The target is a co-chaperone DjlA N-terminal domain-containing protein from Myxococcota.

Target sequence: MDTRTAKCLLLTKVLVADGIMTENERGFLDGAMNRMGLSPDERRRVLNLDGWDDAEQALVGLSNEEKQELVGQLVDAASSDGRLSPLEAQMVKRISAALGVQS

Starting nanobody, numbered sequentially along the chain: QVQLVESGGGLVQAGGSLRLSCAASGSISGDNTNGWYRQAPGKQRELVAAIIALGYKKYADSVKGRFTISRDNAKNTVYLQMNSLKPGDTAVYYCNLQKYSGDGSDDYWGQGTQVTVSS

The two are predicted to dock like this:
Amino acid sequence: MDTRTAKCLLLTKVLVADGIMTENERGFLDGAMNRMGLSPDERRRVLNLDGWDDAEQALVGLSNEEKQELVGQLVDAASSDGRLSPLEAQMVKRISAALGVQS
Amino acid sequence: QVQLVESGGGLVQAGGSLRLSCAASGSISGDNTNGWYRQAPGKQRELVAAIIALGYKKYADSVKGRFTISRDNAKNTVYLQMNSLKPGDTAVYYCNLQKYSGDGSDDYWGQGTQVTVSS
Repeated sequence: MDTRTAKCLLLTKVLVADGIMTENERGFLDGAMNRMGLSPDERRRVLNLDGWDDAEQALVGLSNEEKQELVGQLVDAASSDGRLSPLEAQMVKRISAALGVQS
Repeated sequence: QVQLVESGGGLVQAGGSLRLSCAASGSISGDNTNGWYRQAPGKQRELVAAIIALGYKKYADSVKGRFTISRDNAKNTVYLQMNSLKPGDTAVYYCNLQKYSGDGSDDYWGQGTQVTVSS
């Protein structure tokens, strides 16, 4: 799995942590997929969380700086009012721990 | 039950600086979000700055580069350093703490401190 698809899978996982993706959150995800040049098949996989189990492993090779940036992007997407839902916060922490990024 | 007390507000001329403090009656370490929000007369409360999960900091576009949020867990205090103040920054500033507990959270708000920026 390439890193573009893996990043978008992690983003989707955070955004649906409480069960519903808002219109703003979906717009953010669509923008991310556009910037990364995902194909229609890759977008379908992301939106269906297809391959989520492998996404974290695909990203362990990133530098600490790249991992920190990714976690910041996940938090930013999910926290438009400066707040995360408890389930979103829990998911971000799980992803951060799996990548070896701790604050 | 956590109580939050803001201080450091006041009257200041445009271009000046203020440092707001938010003292918590309990620990602010752990799985928390700390934030500063403001409300001007006739407007909705808006985010100014927050320290979100894992220490990620977020700022409103209107204050980026001028305001800095920080936290001192040992003193149970959150700060907002406000530089290059503008009349548009005039508002009541509120401190917020969101403490996560399992799959829920508790919100705590201070009573607010007035910041007035004169031209």

All structures and binding outcomes here are computed rather than measured, so experiments might show otherwise.

## Mutant 1

The starting nanobody is the first reference. Its L54 rests on target V92 and K93, its N96 hydrogen-bonds to target R83, and its G104 grazes target P86. Are L54N, N96Y and G104L together favourable or unfavourable for binding?

Strongly unfavourable, by prediction, so the reference stays. No reliable bound structure emerges, which leaves the new contacts unknown and the blame hard to assign.

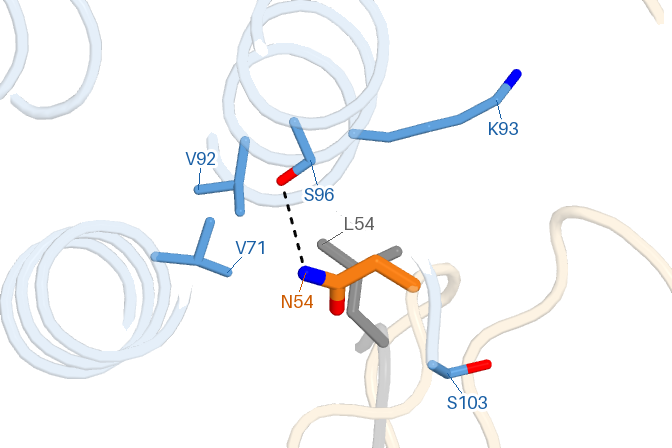
L54N, with the old side chain in gray, the new one in orange, and target residues including V92, K93 and S103 in blue. The close-ups each come from a single predicted structure, whose polar contacts are dashed; a bond that most other predictions lack is treated as absent in the text.

## Mutant 2

Binder L54 and Y56 cover target V92, K93, G72 and V75, while N96 bonds to target R83 and S105 skims target P86. Is the combination of L54M, Y56M, N96R and S105G an upgrade?

No, it is a large predicted downgrade and is dropped. The binding mode is uncertain, though placing an arginine beside target R83 could cause repulsion.

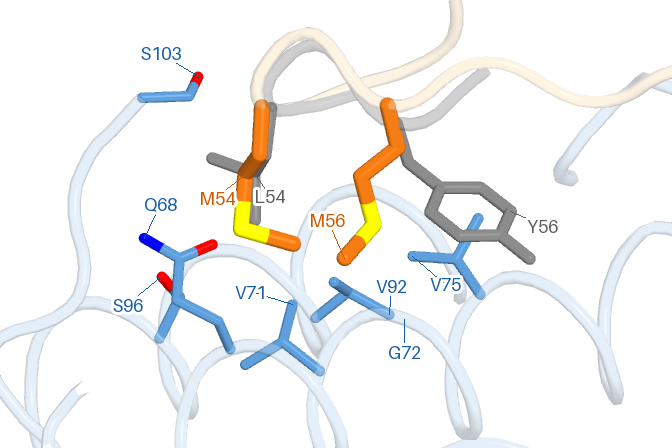
Y56M and L54M, overlaid on the earlier pose near target G72, V75 and V92.

## Mutant 3

Binder Y56 lies against target G72 and V75, and G104 brushes target P86. Can a mutant with Y56K and G104L out-bind the reference?

No, it is predicted to fall far short and is set aside. No dependable complex is modelled. Lysine may be a poor substitute for a ring on this nonpolar patch, but G104L could also be responsible.

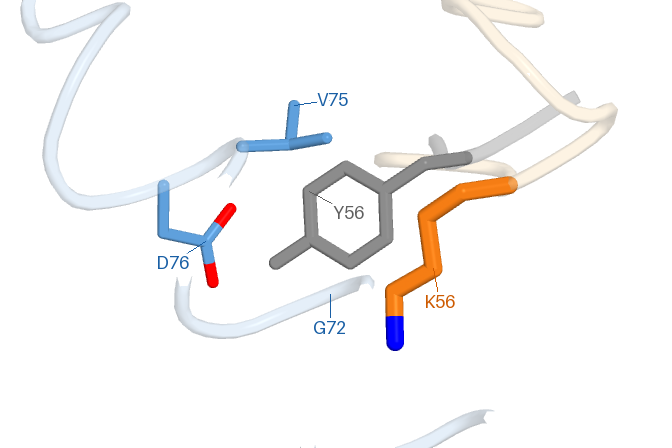
Y56K beside target G72, V75 and D76.

## Mutant 4

Binder L54 and Y56 lean on the target's helices, while K58 and D107 form salt bridges with target D76 and R83, respectively. Do L54M, Y56W, K58T and D107Y favour or disfavour binding?

They strongly disfavour it in the prediction, and the reference stands. The mutant cannot be placed with confidence, plausibly because two complementary charges disappear at once.

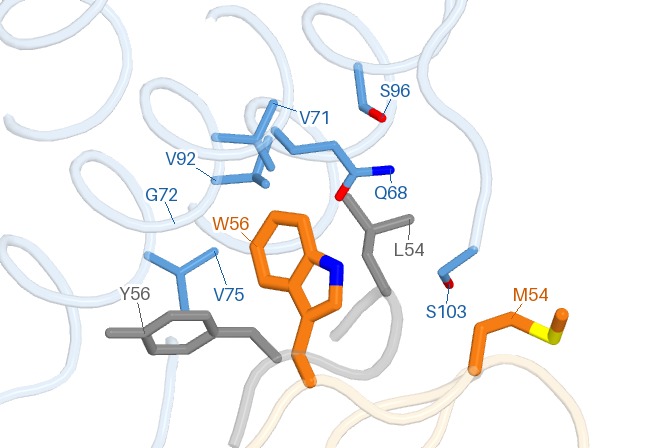
Y56W and L54M, superimposed on the earlier pose near target G72, V75 and V92.

## Mutant 5

In the binder's CDR3, Q98 hydrogen-bonds to the backbone of target L84, and D103 only just reaches target P86 and L87. Is Q98R with D103E an upgrade?

Yes, a predicted upgrade, and it becomes the reference. R98 keeps the backbone bond and, along with binder T33, contacts target R83, although this brings two positive charges close. E103 settles against target L87. Glutamate's extra reach may help, but neither substitution is tested alone.

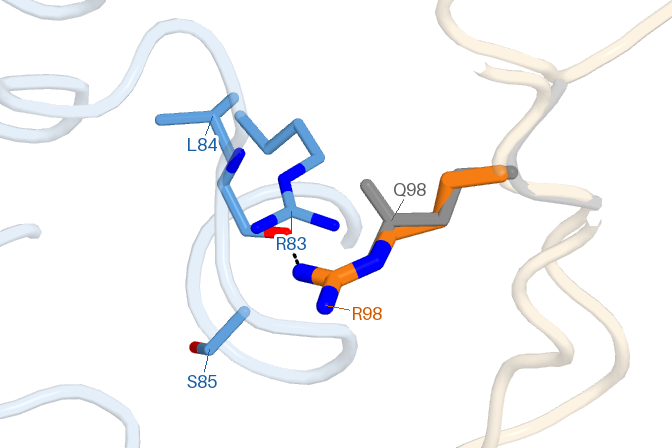
Q98R beside target R83, L84 and S85.

## Mutant 6

Binder Y100 bonds to the backbone of target L84 and rests on target P86 and A89, while G102 grazes target Q90. Can the Y100F and G102N mutant out-bind the reference?

No, its computed binding falls far short, and it is discarded. It has no trustworthy bound arrangement. Phenylalanine lacks tyrosine's hydrogen-bonding hydroxyl, and losing glycine may also restrict the loop.

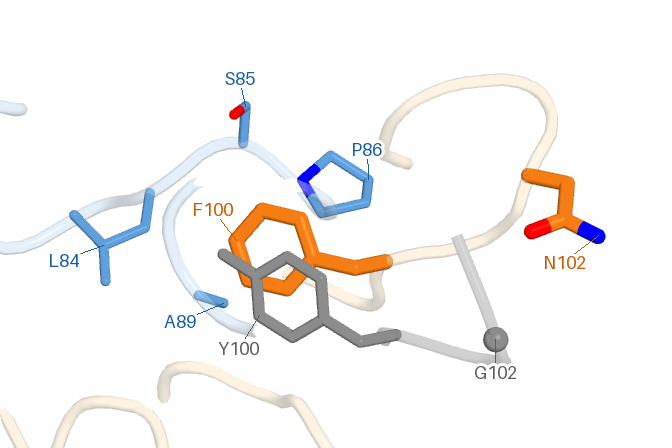
Y100F and G102N near target L84, P86 and A89.

## Mutant 7

Binder R98 engages target R83 and L84, E103 meets target L87, S105 skims target P86, and N34 has no stable partner. Are N34T, R98Q, E103G and S105R favourable or unfavourable together?

Very unfavourable, as modelled, so none is kept. The complex is too uncertain to read. Removing the side chain that meets target L87 may contribute, as may a change in CDR3's shape.

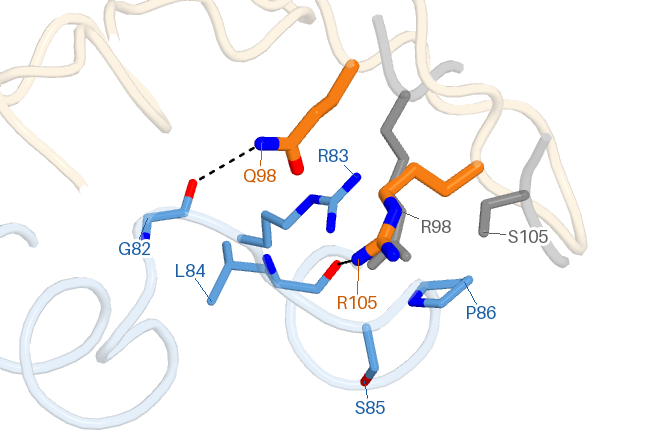
R98Q and S105R near target R83, L84 and P86.

## Mutant 8

Binder E103 sits against target L87, and G104 makes glancing contact with target P86. Is E103M with G104W an upgrade?

No, the prediction is a steep downgrade, leaving the reference unchanged. No convincing complex emerges. Tryptophan might crowd the loop or prevent a bend that glycine allows, though its effect cannot be separated from methionine's.

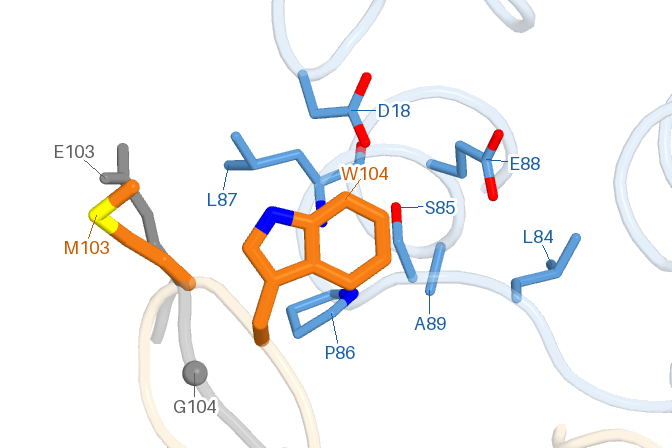
E103M and G104W, overlaid on the earlier pose near target P86, L87 and E88.

## Mutant 9

Binder A53 scarcely reaches target V75 and L84, R98 contacts target R83 and L84, and G104 brushes target P86. Can a mutant with A53L, R98Q and G104S out-bind the reference?

Yes, it is predicted to, and it takes over as the reference. L53 spreads across target L84, A89, V92 and K93. Q98 retains the bond to the target's L84 backbone, and S104 remains peripheral. Target R83 loses binder T33 but gains contact with Y37 and a hydrogen bond from N96. Fuller hydrophobic packing and relief of charge repulsion probably both help.

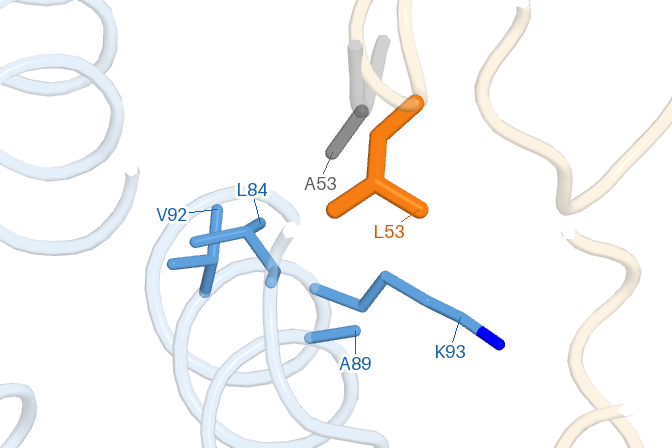
A53L among target L84, A89, V92 and K93.

## Mutant 10

Binder L53 covers target L84, A89, V92 and K93. Binder K58 pairs with target D76, bonds to the backbone there and at S79, and touches S80. Is L53V with K58Y favourable or unfavourable?

Unfavourable in the model, so the reference holds. V53 reaches only target A89, and Y58 merely grazes target S79 and G82. Binder Y37 and L47 also lose their hold on target D81. New contacts elsewhere apparently cannot offset the reduced packing and missing salt bridge.

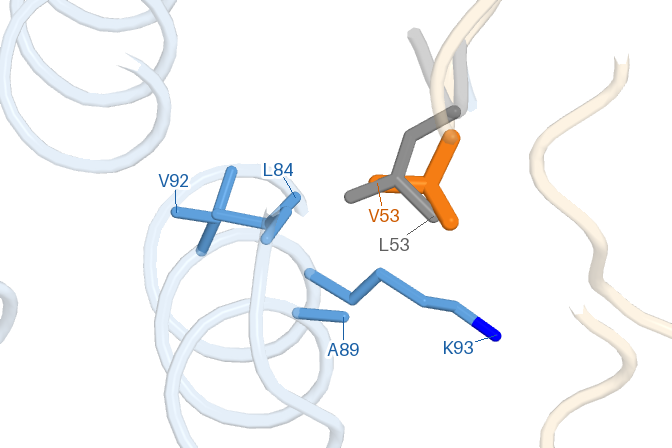
L53V with target L84, A89, V92 and K93.

## Mutant 11

Binder Y56 lies on target V71, G72 and V75, and N96 bonds to target R83. Binder Y100 engages target L84, P86 and A89, with S105 just reaching that proline. Do Y56L, N96S, Y100L and S105G make an upgrade?

No, they make a severe computed downgrade and are dropped. The binding geometry is unresolved, but giving up two aromatic rings and altering a hydrogen-bond partner could loosen several parts of the interface.

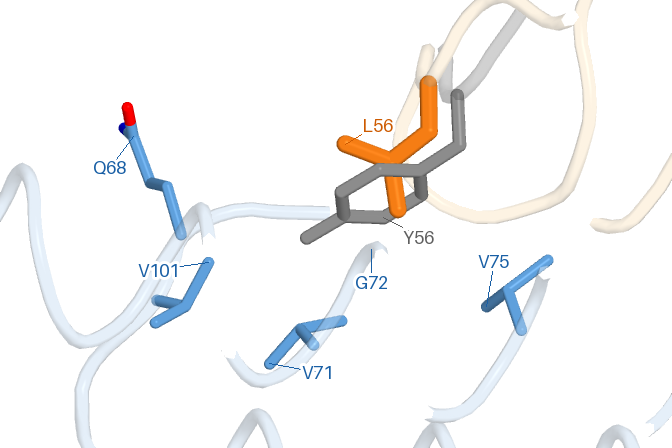
Y56L near target V71, G72 and V75.

## Mutant 12

Binder K58 holds target D76, S79 and S80, E103 rests on target L87, and S104 skims target P86. Can the K58Y, E103Y and S104A mutant out-bind the reference?

No, it is expected to fall far short and is not kept. Its contacts cannot be assigned reliably. Both mutants with K58Y fare badly, suggesting that lysine's charge matters, although each carries other substitutions.

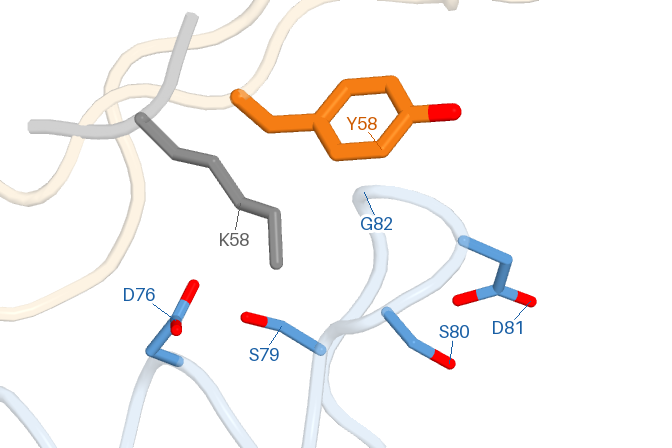
K58Y beside target D76, S79 and S80.

## Mutant 13

Binder Y56 covers target V71, G72 and V75, and D107 pairs with target R83. Is Y56I with D107N favourable or unfavourable for binding?

Highly unfavourable, by prediction, and the reference remains. There is no credible complex to inspect. Branched isoleucine may fit the helix less well than a flat ring, and neutral asparagine cannot preserve a salt bridge.

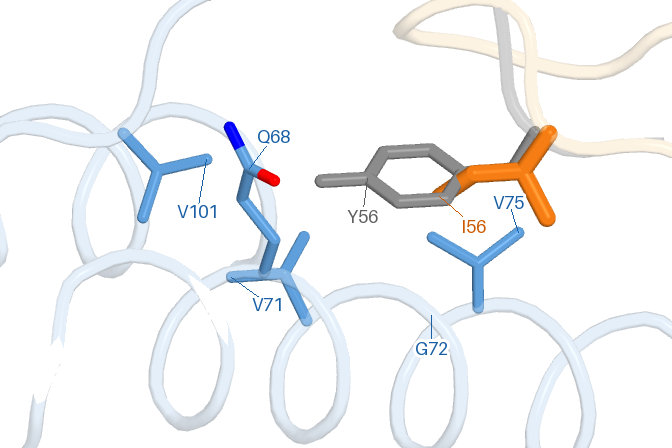
Y56I near target V71, G72 and V75.

## Mutant 14

Binder L53 nestles among target L84, A89, V92 and K93, while L54 touches target S103 and E103 touches target L87. Is the set of L53I, L54K and E103L an upgrade?

No, it is a modelled downgrade and is left behind. K54 and L103 keep their predecessors' partners, but I53 loses target K93. Leucine's shape may suit this patch better, although the small contact change does not fully explain the result.

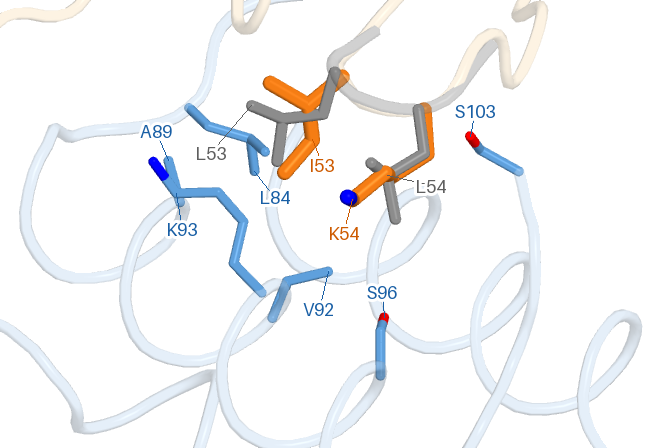
L53I and L54K near target L84, V92, K93 and S103.

## Mutant 15

Binder A50 sits on target G82, and G55 makes no lasting contact. Can a mutant with A50G and G55I out-bind the reference?

Yes, in the prediction it can, and it becomes the reference. I55 reaches target V71 and S103, while binder Y56 trades target V71 for packing and a hydrogen bond with target D76. Binder G50 and L47 no longer touch target G82, and I52 loses target L84. The added nonpolar contact and hydrogen bond plausibly outweigh these losses.

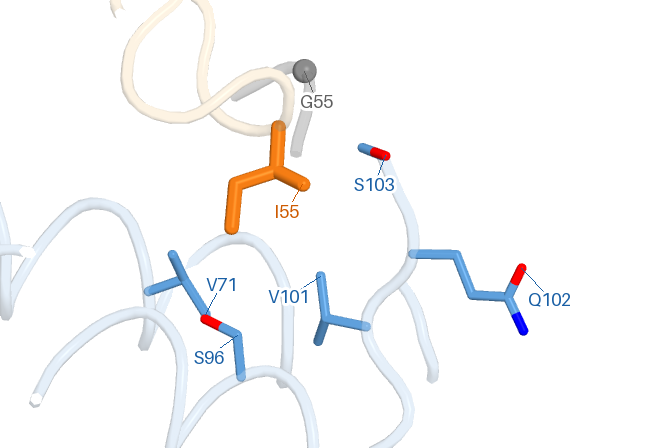
G55I near target V71, V101 and S103, with the old binder overlaid on the new pose.

## Mutant 16

Binder G30 has no regular partner, I52 contacts target V75 and G82, and Y100 bonds to target L84 while resting on P86 and A89. Are G30N, I52V and Y100F favourable or unfavourable together?

Unfavourable, as computed, so the reference is retained. N30 finds no partner, and V52 keeps the same ones. F100 lies against target L84, P86 and A89 but loses the backbone hydrogen bond, making the missing hydroxyl the likeliest cause.

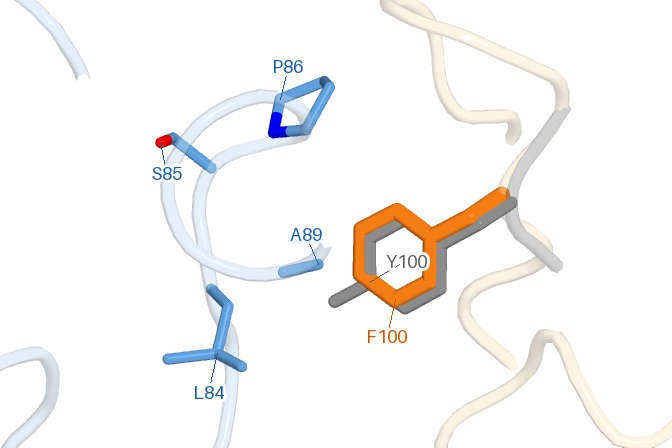
Y100F beside target L84, P86 and A89.

## Mutant 17

Binder G30 and G50 lack stable contacts, I52 rests on target V75 and G82, and L54 now only brushes target S103. Do G30N, G50A, I52V and L54G amount to an upgrade?

Yes, a predicted upgrade, and all four enter the reference. N30 touches target S103 and bonds to its backbone, V52 keeps its partners, and A50 and G54 make no steady contact. Binder K58 gains target S80 and D81, while D31 stops packing against target K93.

Removing leucine may let the target's end settle against binder N30. Since G30N and I52V also appear in mutant 16, suspicion of Y100F there grows.

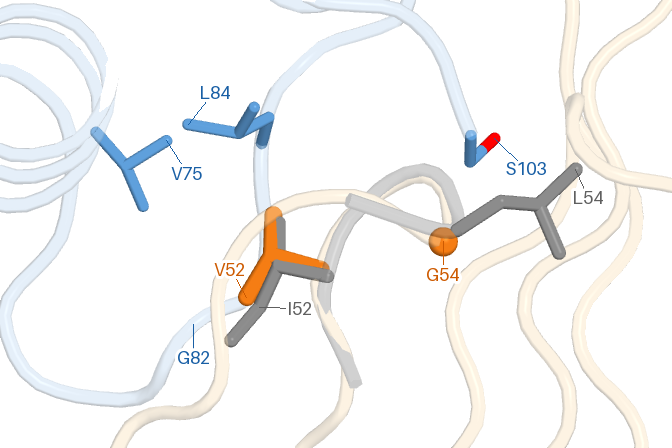
I52V and L54G near target V75, G82, L84 and S103.

## Mutant 18

Binder V52 touches target V75 and G82, and Y100 bonds to target L84 while covering P86 and A89. Can the V52A and Y100I mutant out-bind the reference?

No, its predicted binding falls far short, and it is discarded. A52 keeps both partners, but I100 holds only target P86. Binder Y37 and Y56 lose packing against target R83 and D76, respectively, and hydrogen bonds rearrange elsewhere. Losing both ring and hydroxyl is probably costly, and the smaller alanine may add to the damage.

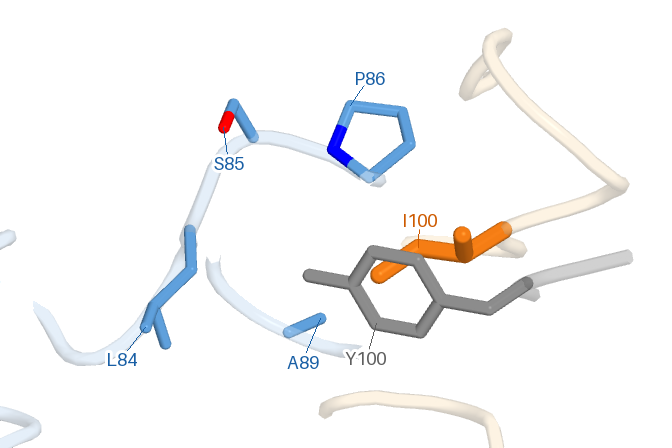
Y100I beside target L84, P86 and A89.

## Mutant 19

Binder S29 has no lasting contact, T33 grazes target G82, V52 meets target V75 and G82, and Y100 engages target L84, P86 and A89. Are S29L, T33N, V52I and Y100F favourable or unfavourable?

Unfavourable in the prediction, so the reference stays. L29 finds no partner, N33 only skims the target loop, and I52 adds target L84. F100 again packs without the backbone bond, and binder Y56 loses its bond to target D76 amid other shifts. Extra packing seems unable to replace those hydrogen bonds.

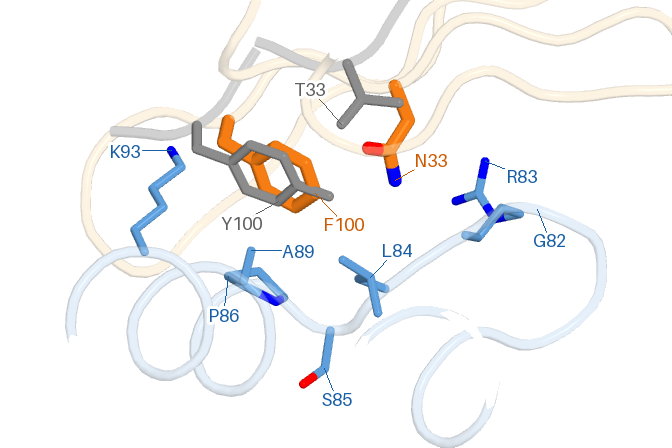
Y100F and T33N near target G82, R83, L84, P86 and A89.

## Which design comes out ahead?

Mutant 17 is the best overall, with a confidently modelled interface and far better predicted binding than the start. Its net substitutions are G30N, I52V, A53L, L54G, G55I, D103E and G104S.

Final sequence: QVQLVESGGGLVQAGGSLRLSCAASGSISNDNTNGWYRQAPGKQRELVAAIVLGIYKKYADSVKGRFTISRDNAKNTVYLQMNSLKPGDTAVYYCNLQKYSGESSDDYWGQGTQVTVSS

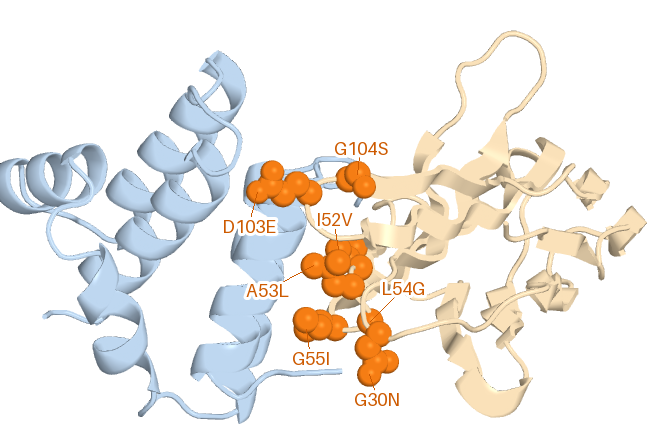
The whole final complex, with the target in pale blue, the binder in pale orange and side chains that differ from the start as orange spheres.

## What does this target want from a binder?

The predictions favour nonpolar CDR2 side chains against the target's helices. Binder L53 covers target L84, A89, V92 and K93 more fully than valine or isoleucine does. Binder I55 reaches target V71, while V52 and the ring of Y56 share target V75.

They also favour polar partners from target D76 through L84. Binder K58 and D107 supply opposite charges to target D76 and R83, and N96 bonds to that arginine. Binder Y37 bonds to the target backbone at D81, as Q98 and Y100 do at L84. At the edges, binder N30 holds target S103, and binder E103 reaches target L87.

Substitutions always come in groups here, so individual effects remain inferences. Still, every mutant that replaces binder Y56, K58, N96, Y100 or D107 is predicted to bind worse, even when Y100 loses only its hydroxyl. The predictions favour keeping those residues and avoiding bulky side chains at binder position 104.